Minibinder mutations against an enterobacterial phage protein

The binder covers a largely helical face of the target, a phage protein from Enterobacterales, along with a loop beside it. Aromatic and aliphatic side chains lie among polar and charged ones on this surface. All structures and binding outcomes here are computed predictions, and none is measured in an assay.

Target sequence: MTQFDDYSEEEKAAIKAGLELKAKLRKEREDDDLKQVMSTECGRRFIWKTLSASGVFEVSFTSDPYVTSFNEGRRNKGLELFNDVMSVCPDLYLVMAEEAKEQENNQ

Starting binder, 89 residues: PKESYEEAEKKLERQYNFFLKSVSPEDKKEFIEYYKKMRELIKKYDSGEISKEEFKNELEKLKQSISGNIEQSMPKALINIAMYLFLSD

Here is the predicted structure of the unmutated complex.
């Protein structure tokens, strides 16, 4: 006879807390993975290419609202990655940005 | 310390100028004023006018002051960069 709606408020709160803990642990693992990728030069080159290709470092200039909305959608996905990098390892972001500047100067 | 105040300032300014290129024309004024306020806080901290804890708190207040009308990733990134560059932990 027990349905989810029949759980007490205490039981519902415990279920919610368990889901939140699982999400937290998954986020911590994902952050650790990102930090490990960012700890290598090739990882930093890959992340920089991905961010650059998404358009996060470019302004969207157009008079066409549809093209602007489309570019903003692509850019928003790249901004999720950018925000993660800045939250997790701003020190390694600065390393990555300097490496990208040096590569540009050497071309 | 990681580097001199002058070197940290140059790195922050370089990232600000780089991010400013990606800011839309309608958001530039707010972004520029936001950076100006950040630089004032850094100056106060470097001079000893505010403590390390006050500096952290004021930077967080500044981050929370960003208008909901502008894209917030680049301004928030500058705060994280400033905390890394200027806090001596």
């Amino acid at each position: 006879m027990t349905q989810f709606d029949d759980y007490s408020e205490e039981e519902k709160a415990a279920i919610k807390a368990g889901l939140e803990l699982k999400a937290k642990l998954r986020k911590e693992r994902e952050d650790d993975d990102l930090k490990q990728v960012m700890s290598t030069e090739c990882g930093r080159r890959f992340i920089w290419k991905t961010l650059s290709a998404s358009g996060v470092f470019e302004v969207s200039f157009t008079s066409d609202p549809y093209v602007t909305s489309f570019n903003e959608g692509r850019r928003n996905k790249g901004l999720e990655l950018f925000n993660d990098v800045m939250s997790v390892c701003p020190d390694l972001y600065l390393v990555m940005a300097e490496e990208a500047k040096e590569q540009e100067n050497n071309q | 310390p990681k580097e001199s105040y002058e070197e940290a300032e140059k790195k922050l300014e370089r990232q600000y100028n780089f991010f400013l290129k990606s800011v839309s024309p309608e958001d530039k004024k707010e972004f520029i004023e936001y950076y100006k306020k950040m630089r004032e806080l850094i100056k106060k901290y470097d001079s000893g006018e505010i403590s390390k804890e006050e500096f952290k708190n004021e930077l967080e207040k500044l981050k929370q002051s960003i208008s909901g009308n502008i894209e917030q990733s680049m301004p928030k990134a500058l705060i994280n960069i400033a905390m890394y560059l200027f806090l001596s932990d």

The binder meets the target mainly through its first and fourth helices. Each step mutates the working design, meaning the best binder so far, and is compared with it.

Step 1. Predicted binding deteriorates after F19H. In the binder's first helix, F19 rests against target F82, M86 and Y93. Histidine keeps F82, reaches target F57 and hydrogen bonds to Y93, but gives up M86, while binder Q15 and I81 lose their own contacts with Y93. Although some contacts form elsewhere, a smaller, more polar ring seems a poor exchange on this hydrophobic patch. F19 stays.

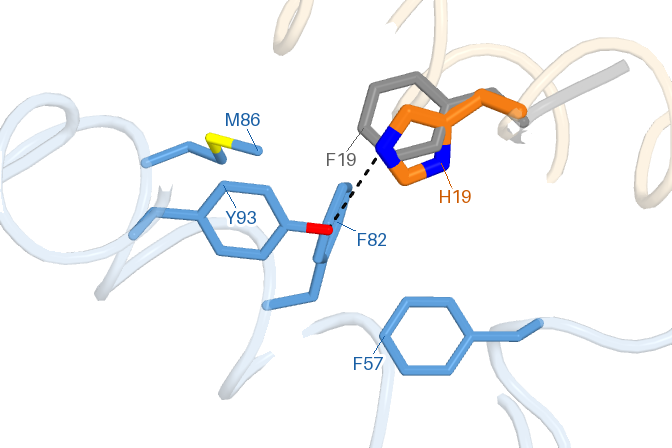
F19H beside target F57, F82, M86 and Y93, with the old side chain in gray, the new one in orange and target residues in blue. The close-ups each come from a single predicted structure, whose polar contacts are dashed; the text follows the consensus of the predictions, so the two can differ.

Step 2. I81W is predicted to make a far looser binder than the working design. I81, in the binder's fourth helix, fits against target M86, Y93 and L94. With tryptophan there is no reliable bound arrangement, so new contacts cannot be described. The indole is plausibly too large for the space, and the mutation is dropped.

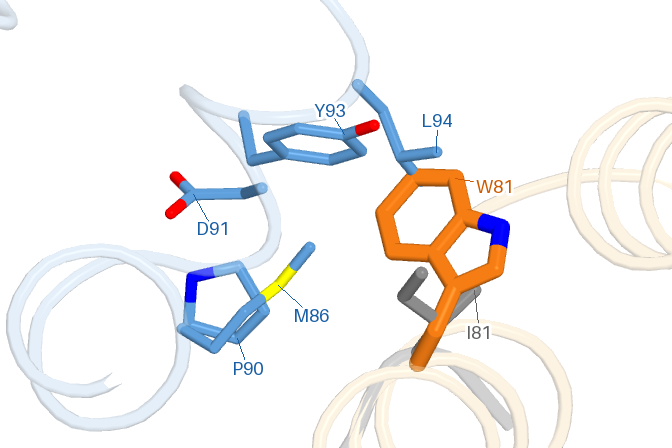
I81W laid onto the earlier design's pose, with target M86, P90, D91, Y93 and L94.

Step 3. The I81Y/Y84N variant is expected to bind much less strongly. It puts a large ring in place of binder I81 and removes the Y84 ring that lies on target D91 and L94. The complex cannot be modelled with confidence. Crowding at 81, lost packing at 84 or both could be responsible, and neither mutation is kept.

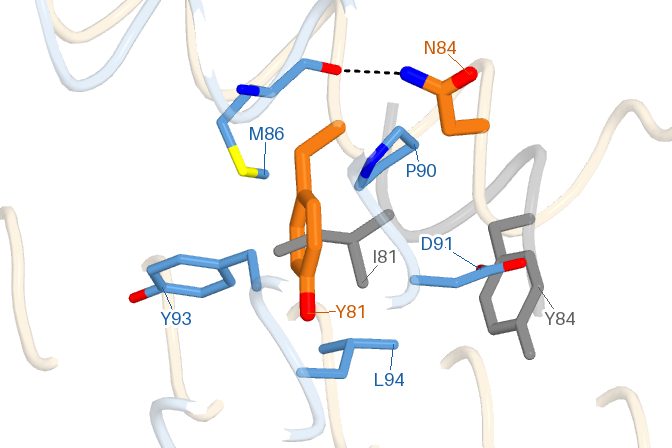
I81Y/Y84N with target M86, P90, D91, Y93 and L94.

Step 4. With M74W, the predicted affinity of the working design is retained. M74, in the binder's fourth helix, touches target V56 and F82. Tryptophan keeps both and adds target F57 and L79, and binder E71 trades its L79 contact for a salt bridge with target R75. The site appears to have room for a large hydrophobic group, but the extra contacts bring no clear gain, so M74 stays.

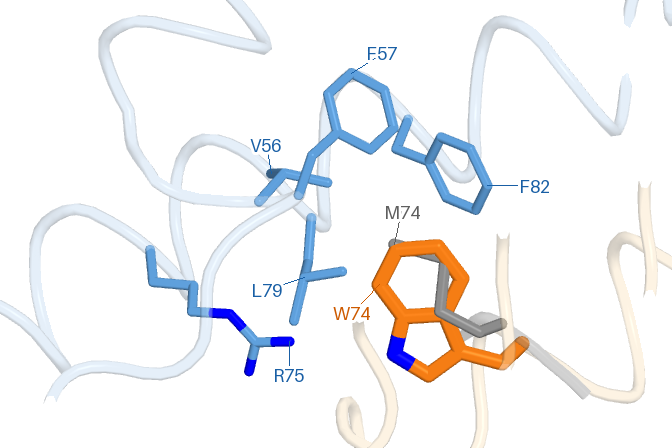
M74W among target V56, F57, R75, L79 and F82.

Step 5. Predicted affinity after F18I stands far below that of the working design. F18, in the binder's first helix, lies against target W48 and F57, and the isoleucine variant has no dependable placement on the target. Hydrophobicity alone seems insufficient: a short, branched side chain probably cannot meet these two aromatics as a flat ring does. F18 stays.

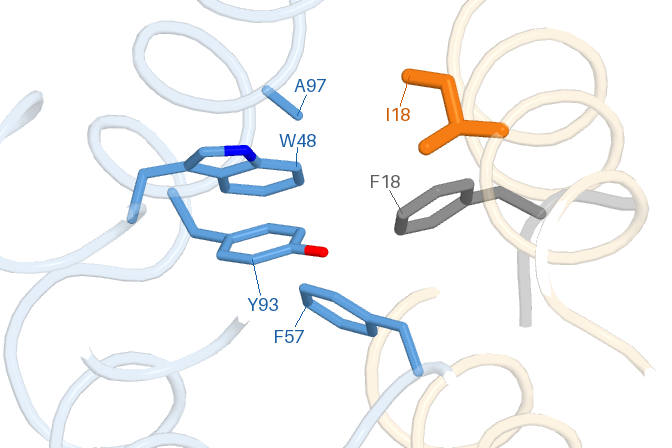
F18I with target W48, F57, Y93 and A97.

Step 6. Once I81G is made, the binder is predicted to grip the target far more loosely, and its position becomes uncertain. Glycine removes the side chain that meets target M86, Y93 and L94, and may also weaken the binder's helix. Together with the larger replacements, this suggests that position 81 needs a close match in size. Isoleucine remains.

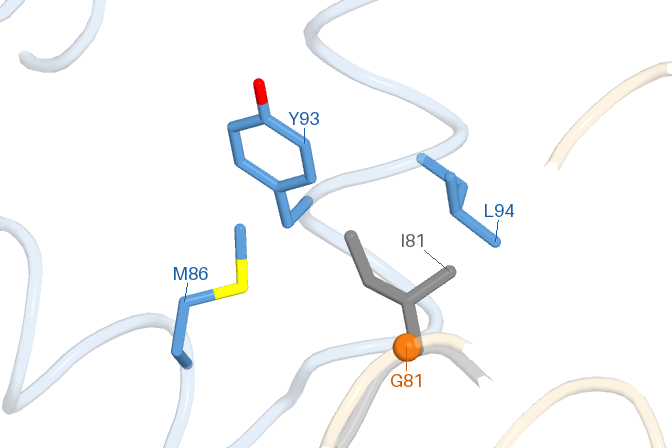
I81G laid onto the earlier design's pose, with target M86, Y93 and L94.

Step 7. Modelled binding improves after S22A. Binder S22, in the first helix, sits against F57 and E58 of the target loop. Alanine keeps both contacts, and its backbone hydrogen bonds to target R75, while binder E71 slips off target L79. That bond also appears with serine in steps 1 and 4, so it hardly explains the gain alone. A small nonpolar side chain that favors helix may simply sit better here. S22A joins the working design.

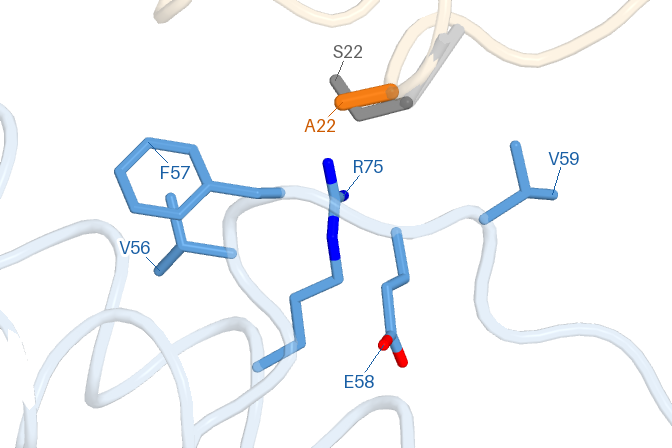
S22A with target V56, F57, E58, V59 and R75.

Step 8. Q15E leaves the binder likely on par with the working design in predicted affinity. Q15, in the binder's first helix, hydrogen bonds to target Y93 and touches L94. Glutamate has almost the same shape and can also accept a hydrogen bond. It preserves both contacts and adds packing against Y93, so the charge seems tolerated without being an advantage. Q15 stays.

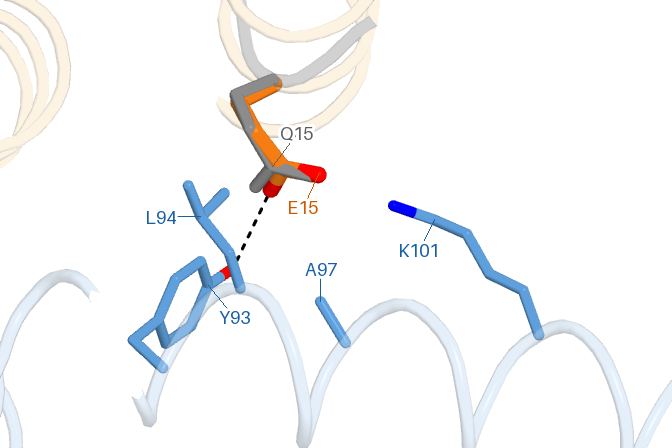
Q15E with target Y93, L94, A97 and K101.

Step 9. The S73F variant is expected to bind much less strongly. S73, in the binder's fourth helix, touches target F82 and hydrogen bonds to N83. Phenylalanine lies on target L79 and N83 instead and cannot make that bond, while binder F19 loses target M86. The ring probably props apart surfaces that serine lets come close. It is not kept.

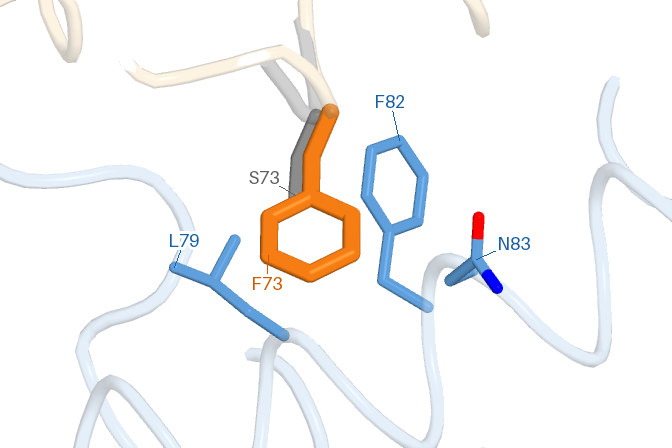
S73F with target L79, F82 and N83.

Step 10. With Y84R, predicted affinity is diminished relative to the working design. Binder Y84 covers target P90, D91 and L94. Arginine keeps the first two and forms a salt bridge with D91, but leaves L94, and binder F19 loses target M86. The ion pair apparently does not repay the lost hydrophobic packing, so Y84 stays.

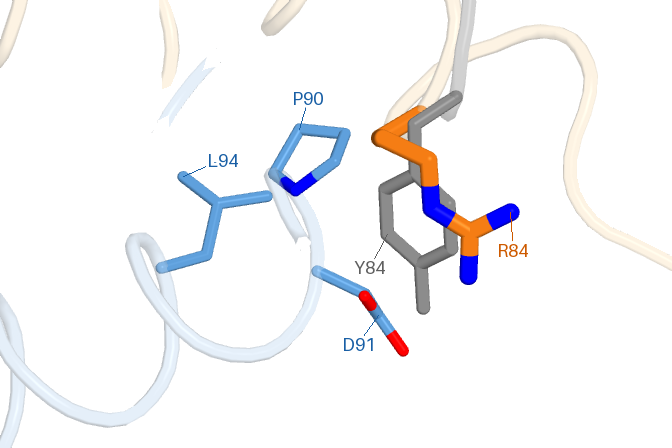
Y84R with target P90, D91 and L94.

Step 11. Predicted affinity after E3Y/E71D stands above that of the working design. Both positions are in binder loops, and position 3 makes no lasting target contact with either side chain. E71 only grazes target L79, whereas the shorter aspartate forms a salt bridge with target R75. Binder N80 also recovers a hydrogen bond, present at the start, to the backbone of target M86. The salt bridge is a plausible contributor, but neither mutation is tested alone. Both are carried forward.

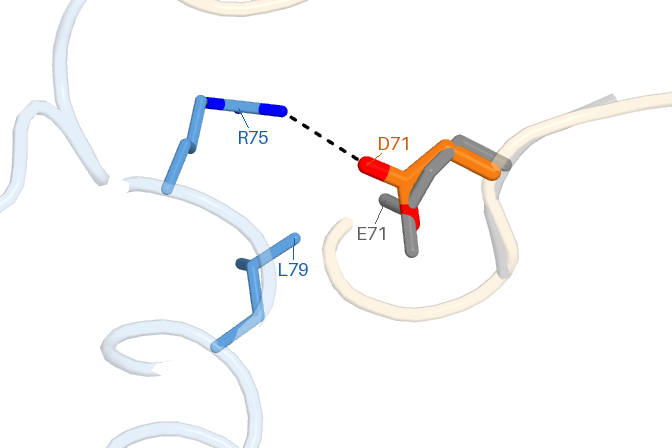
E71D with target R75 and L79.

Step 12. Once S73F is made in this updated design, the binder is again predicted to grip the target far more loosely. The ring now touches target F82 as well as L79 and N83, but the hydrogen bond to N83 is still gone. Binder F19 loses target M86 and Y93, and binder A22 loses target E58, suggesting that bulk here disturbs the seating of the first helix. S73 stays.

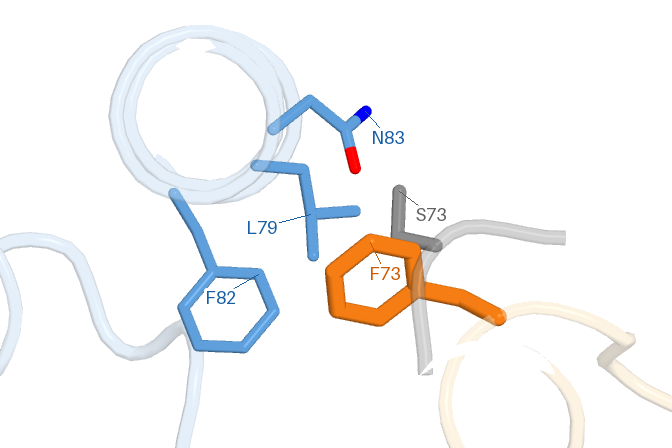
S73F in the updated design, with target L79, F82 and N83.

Step 13. Predicted binding remains comparable after M74F. Phenylalanine keeps the methionine's contacts with target V56 and F82 and adds L79. Elsewhere, binder A22 loses target E58 and binder D71 loses its salt bridge to target R75. As with tryptophan, a hydrophobic ring seems acceptable here without offering a net benefit. M74 remains.

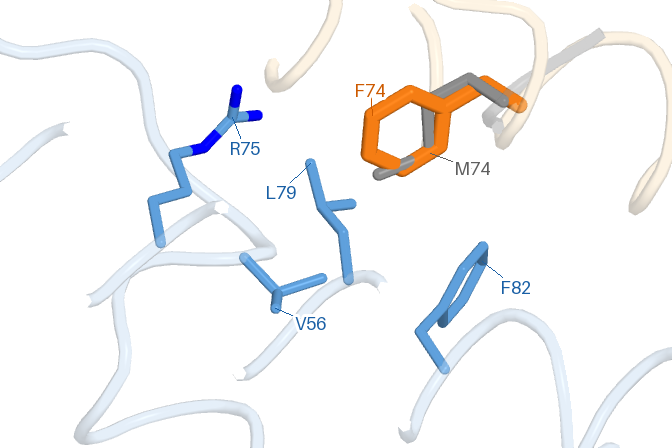
M74F with target V56, R75, L79 and F82.

Step 14. A22Q is predicted to make a looser binder than the working design. Glutamine still touches target F57 and hydrogen bonds to the backbone of E58, but alanine's packing on E58 and its backbone bond to target R75 are lost. Binder M74 also comes off target V56. With alanine ahead of both serine and glutamine, the target loop seems to prefer a small nonpolar neighbor. A22 stays.

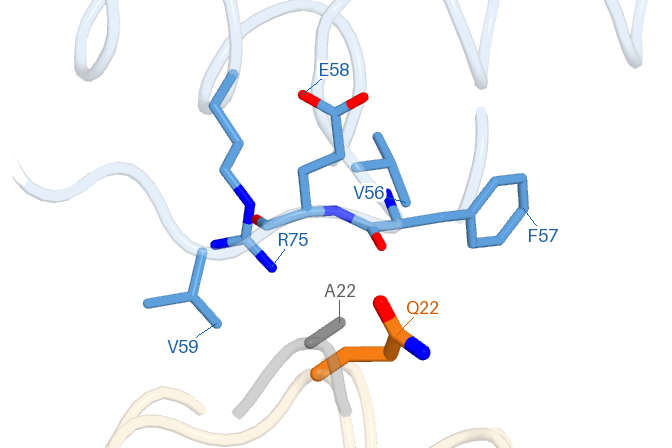
A22Q with target V56, F57, E58, V59 and R75.

Step 15. The I42A variant is expected to bind about as strongly. Position 42 is in the binder's second helix, and neither side chain has a persistent contact with the target. The interface is unchanged, which fits the outcome but says little about the binder's own stability. The mutation is not adopted.

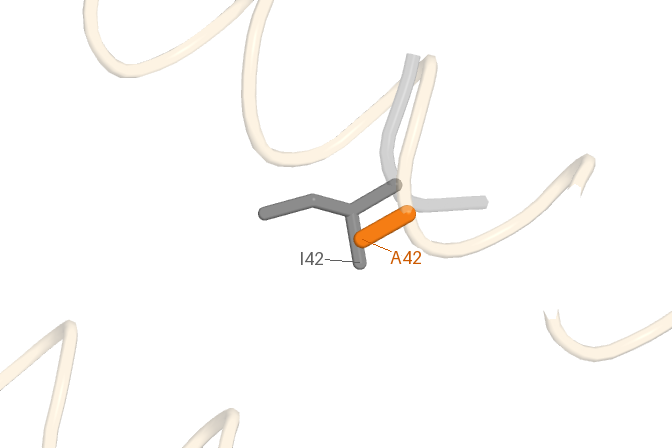
I42A, with no target residue close enough to be drawn.

Step 16. With L85E, predicted affinity is greatly diminished. L85, in the binder's fourth helix, lies against target L94, as do binder Q15, I81 and Y84. The glutamate variant yields no trustworthy model of the complex. Placing a carboxylate in this mostly nonpolar cluster would probably strip it of water without supplying a partner. L85 stays.

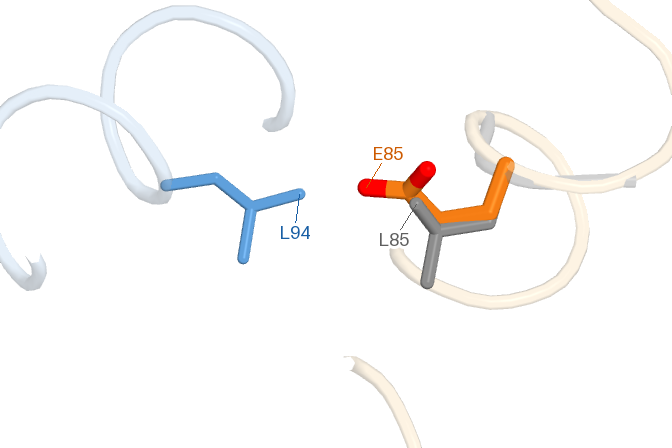
L85E laid onto the earlier design's pose, with target L94.

Step 17. Predicted affinity after Q15E, now made in the updated design, stands level with that of the working design. Glutamate keeps the hydrogen bond to target Y93 and the contact with L94, adds packing on Y93, and this time forms a salt bridge with target K101. Binder K11 also pairs with target E98. These ion pairs bring no clear gain, perhaps because water competes for them, and Q15 remains.

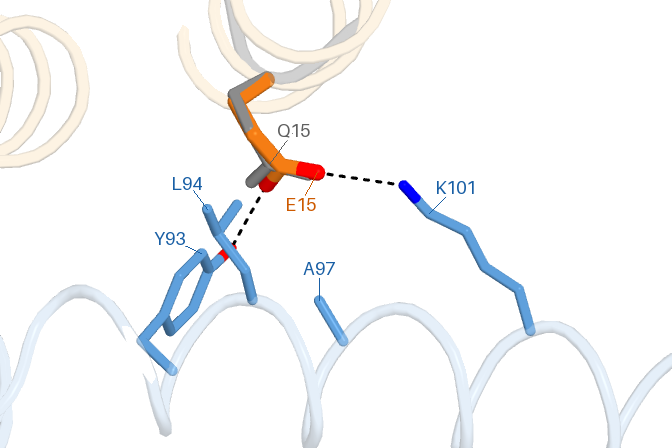
Q15E in the updated design, with target Y93, L94, A97 and K101.

Step 18. Once M74K is made, the binder is predicted to grip the target far more loosely. Lysine hydrogen bonds to the backbone of target V56, but gives up the packing on V56 and F82 and brings a positive charge near target R75. Binder F19 also loses target M86. Since methionine, phenylalanine and tryptophan all serve here, lost hydrophobic contact and repulsion are the likely causes. M74 stays.

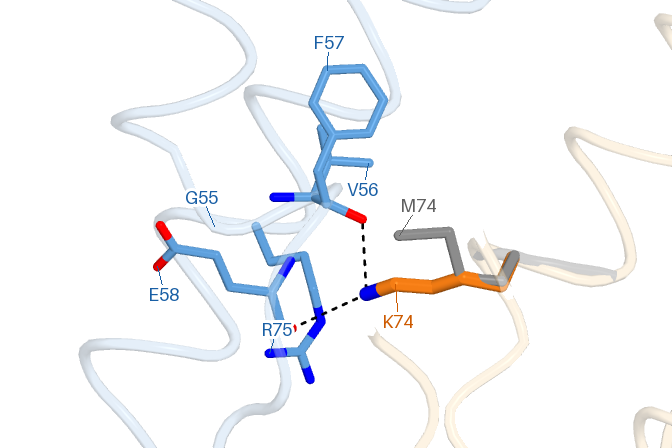
M74K, with the old binder laid onto the new pose, beside target G55, V56, F57, E58 and R75.

Step 19. Modelled binding remains comparable after K43R/I70P. Position 43, in the binder's second helix, has no regular target contact before or after. In the binder loop, proline touches target N76, where I70 had no stable partner. Meanwhile binder A22 loses target E58, and the salt bridge from binder D71 to target R75 disappears. The changes may offset each other or each matter little. Neither is kept.

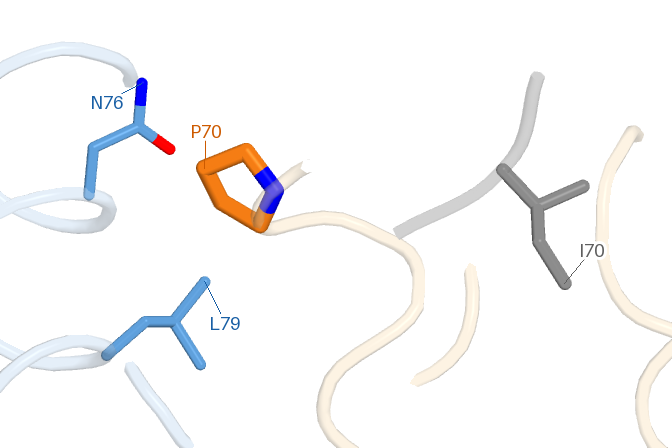
I70P, with the old binder laid onto the new pose, beside target N76 and L79.

The best design overall is the one from step 11, carrying E3Y/S22A/E71D. It is predicted to bind more strongly than the starting binder, and its interface is modelled with confidence.

Final binder: PKYSYEEAEKKLERQYNFFLKAVSPEDKKEFIEYYKKMRELIKKYDSGEISKEEFKNELEKLKQSISGNIDQSMPKALINIAMYLFLSD

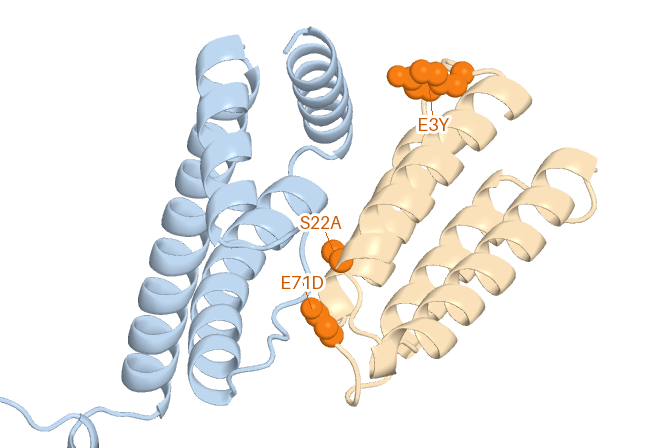
The whole final complex, with the target in pale blue, the binder in pale orange and side chains that differ from the start as orange spheres.

The predictions favor a binder that closely covers the target's hydrophobic residues. They favor phenylalanine at binder 18 against target W48 and F57, and at 19 against F82, M86 and Y93. Binder 81 suits a medium, branched side chain such as isoleucine, with tyrosine at 84 and leucine at 85 covering target L94. Position 74 accepts methionine or an aromatic ring against target V56 and F82.

Where the surfaces come close, the predictions favor small residues: alanine at binder 22 against the target loop, and serine at 73, hydrogen bonded to target N83. Binder 15 can reach target Y93 with either glutamine or glutamate. Aspartate at 71 near target R75 belongs to a favorable pair of mutations, although its salt bridge can be lost with little predicted effect.

The changes to avoid are bulk at binder 73 or 81, glycine at 81, loss of the phenyl ring at 18 or 19, a long polar side chain at 22, lysine at 74, arginine at 84 and glutamate at 85. In these predictions, a new hydrogen bond or salt bridge does not make up for lost hydrophobic packing.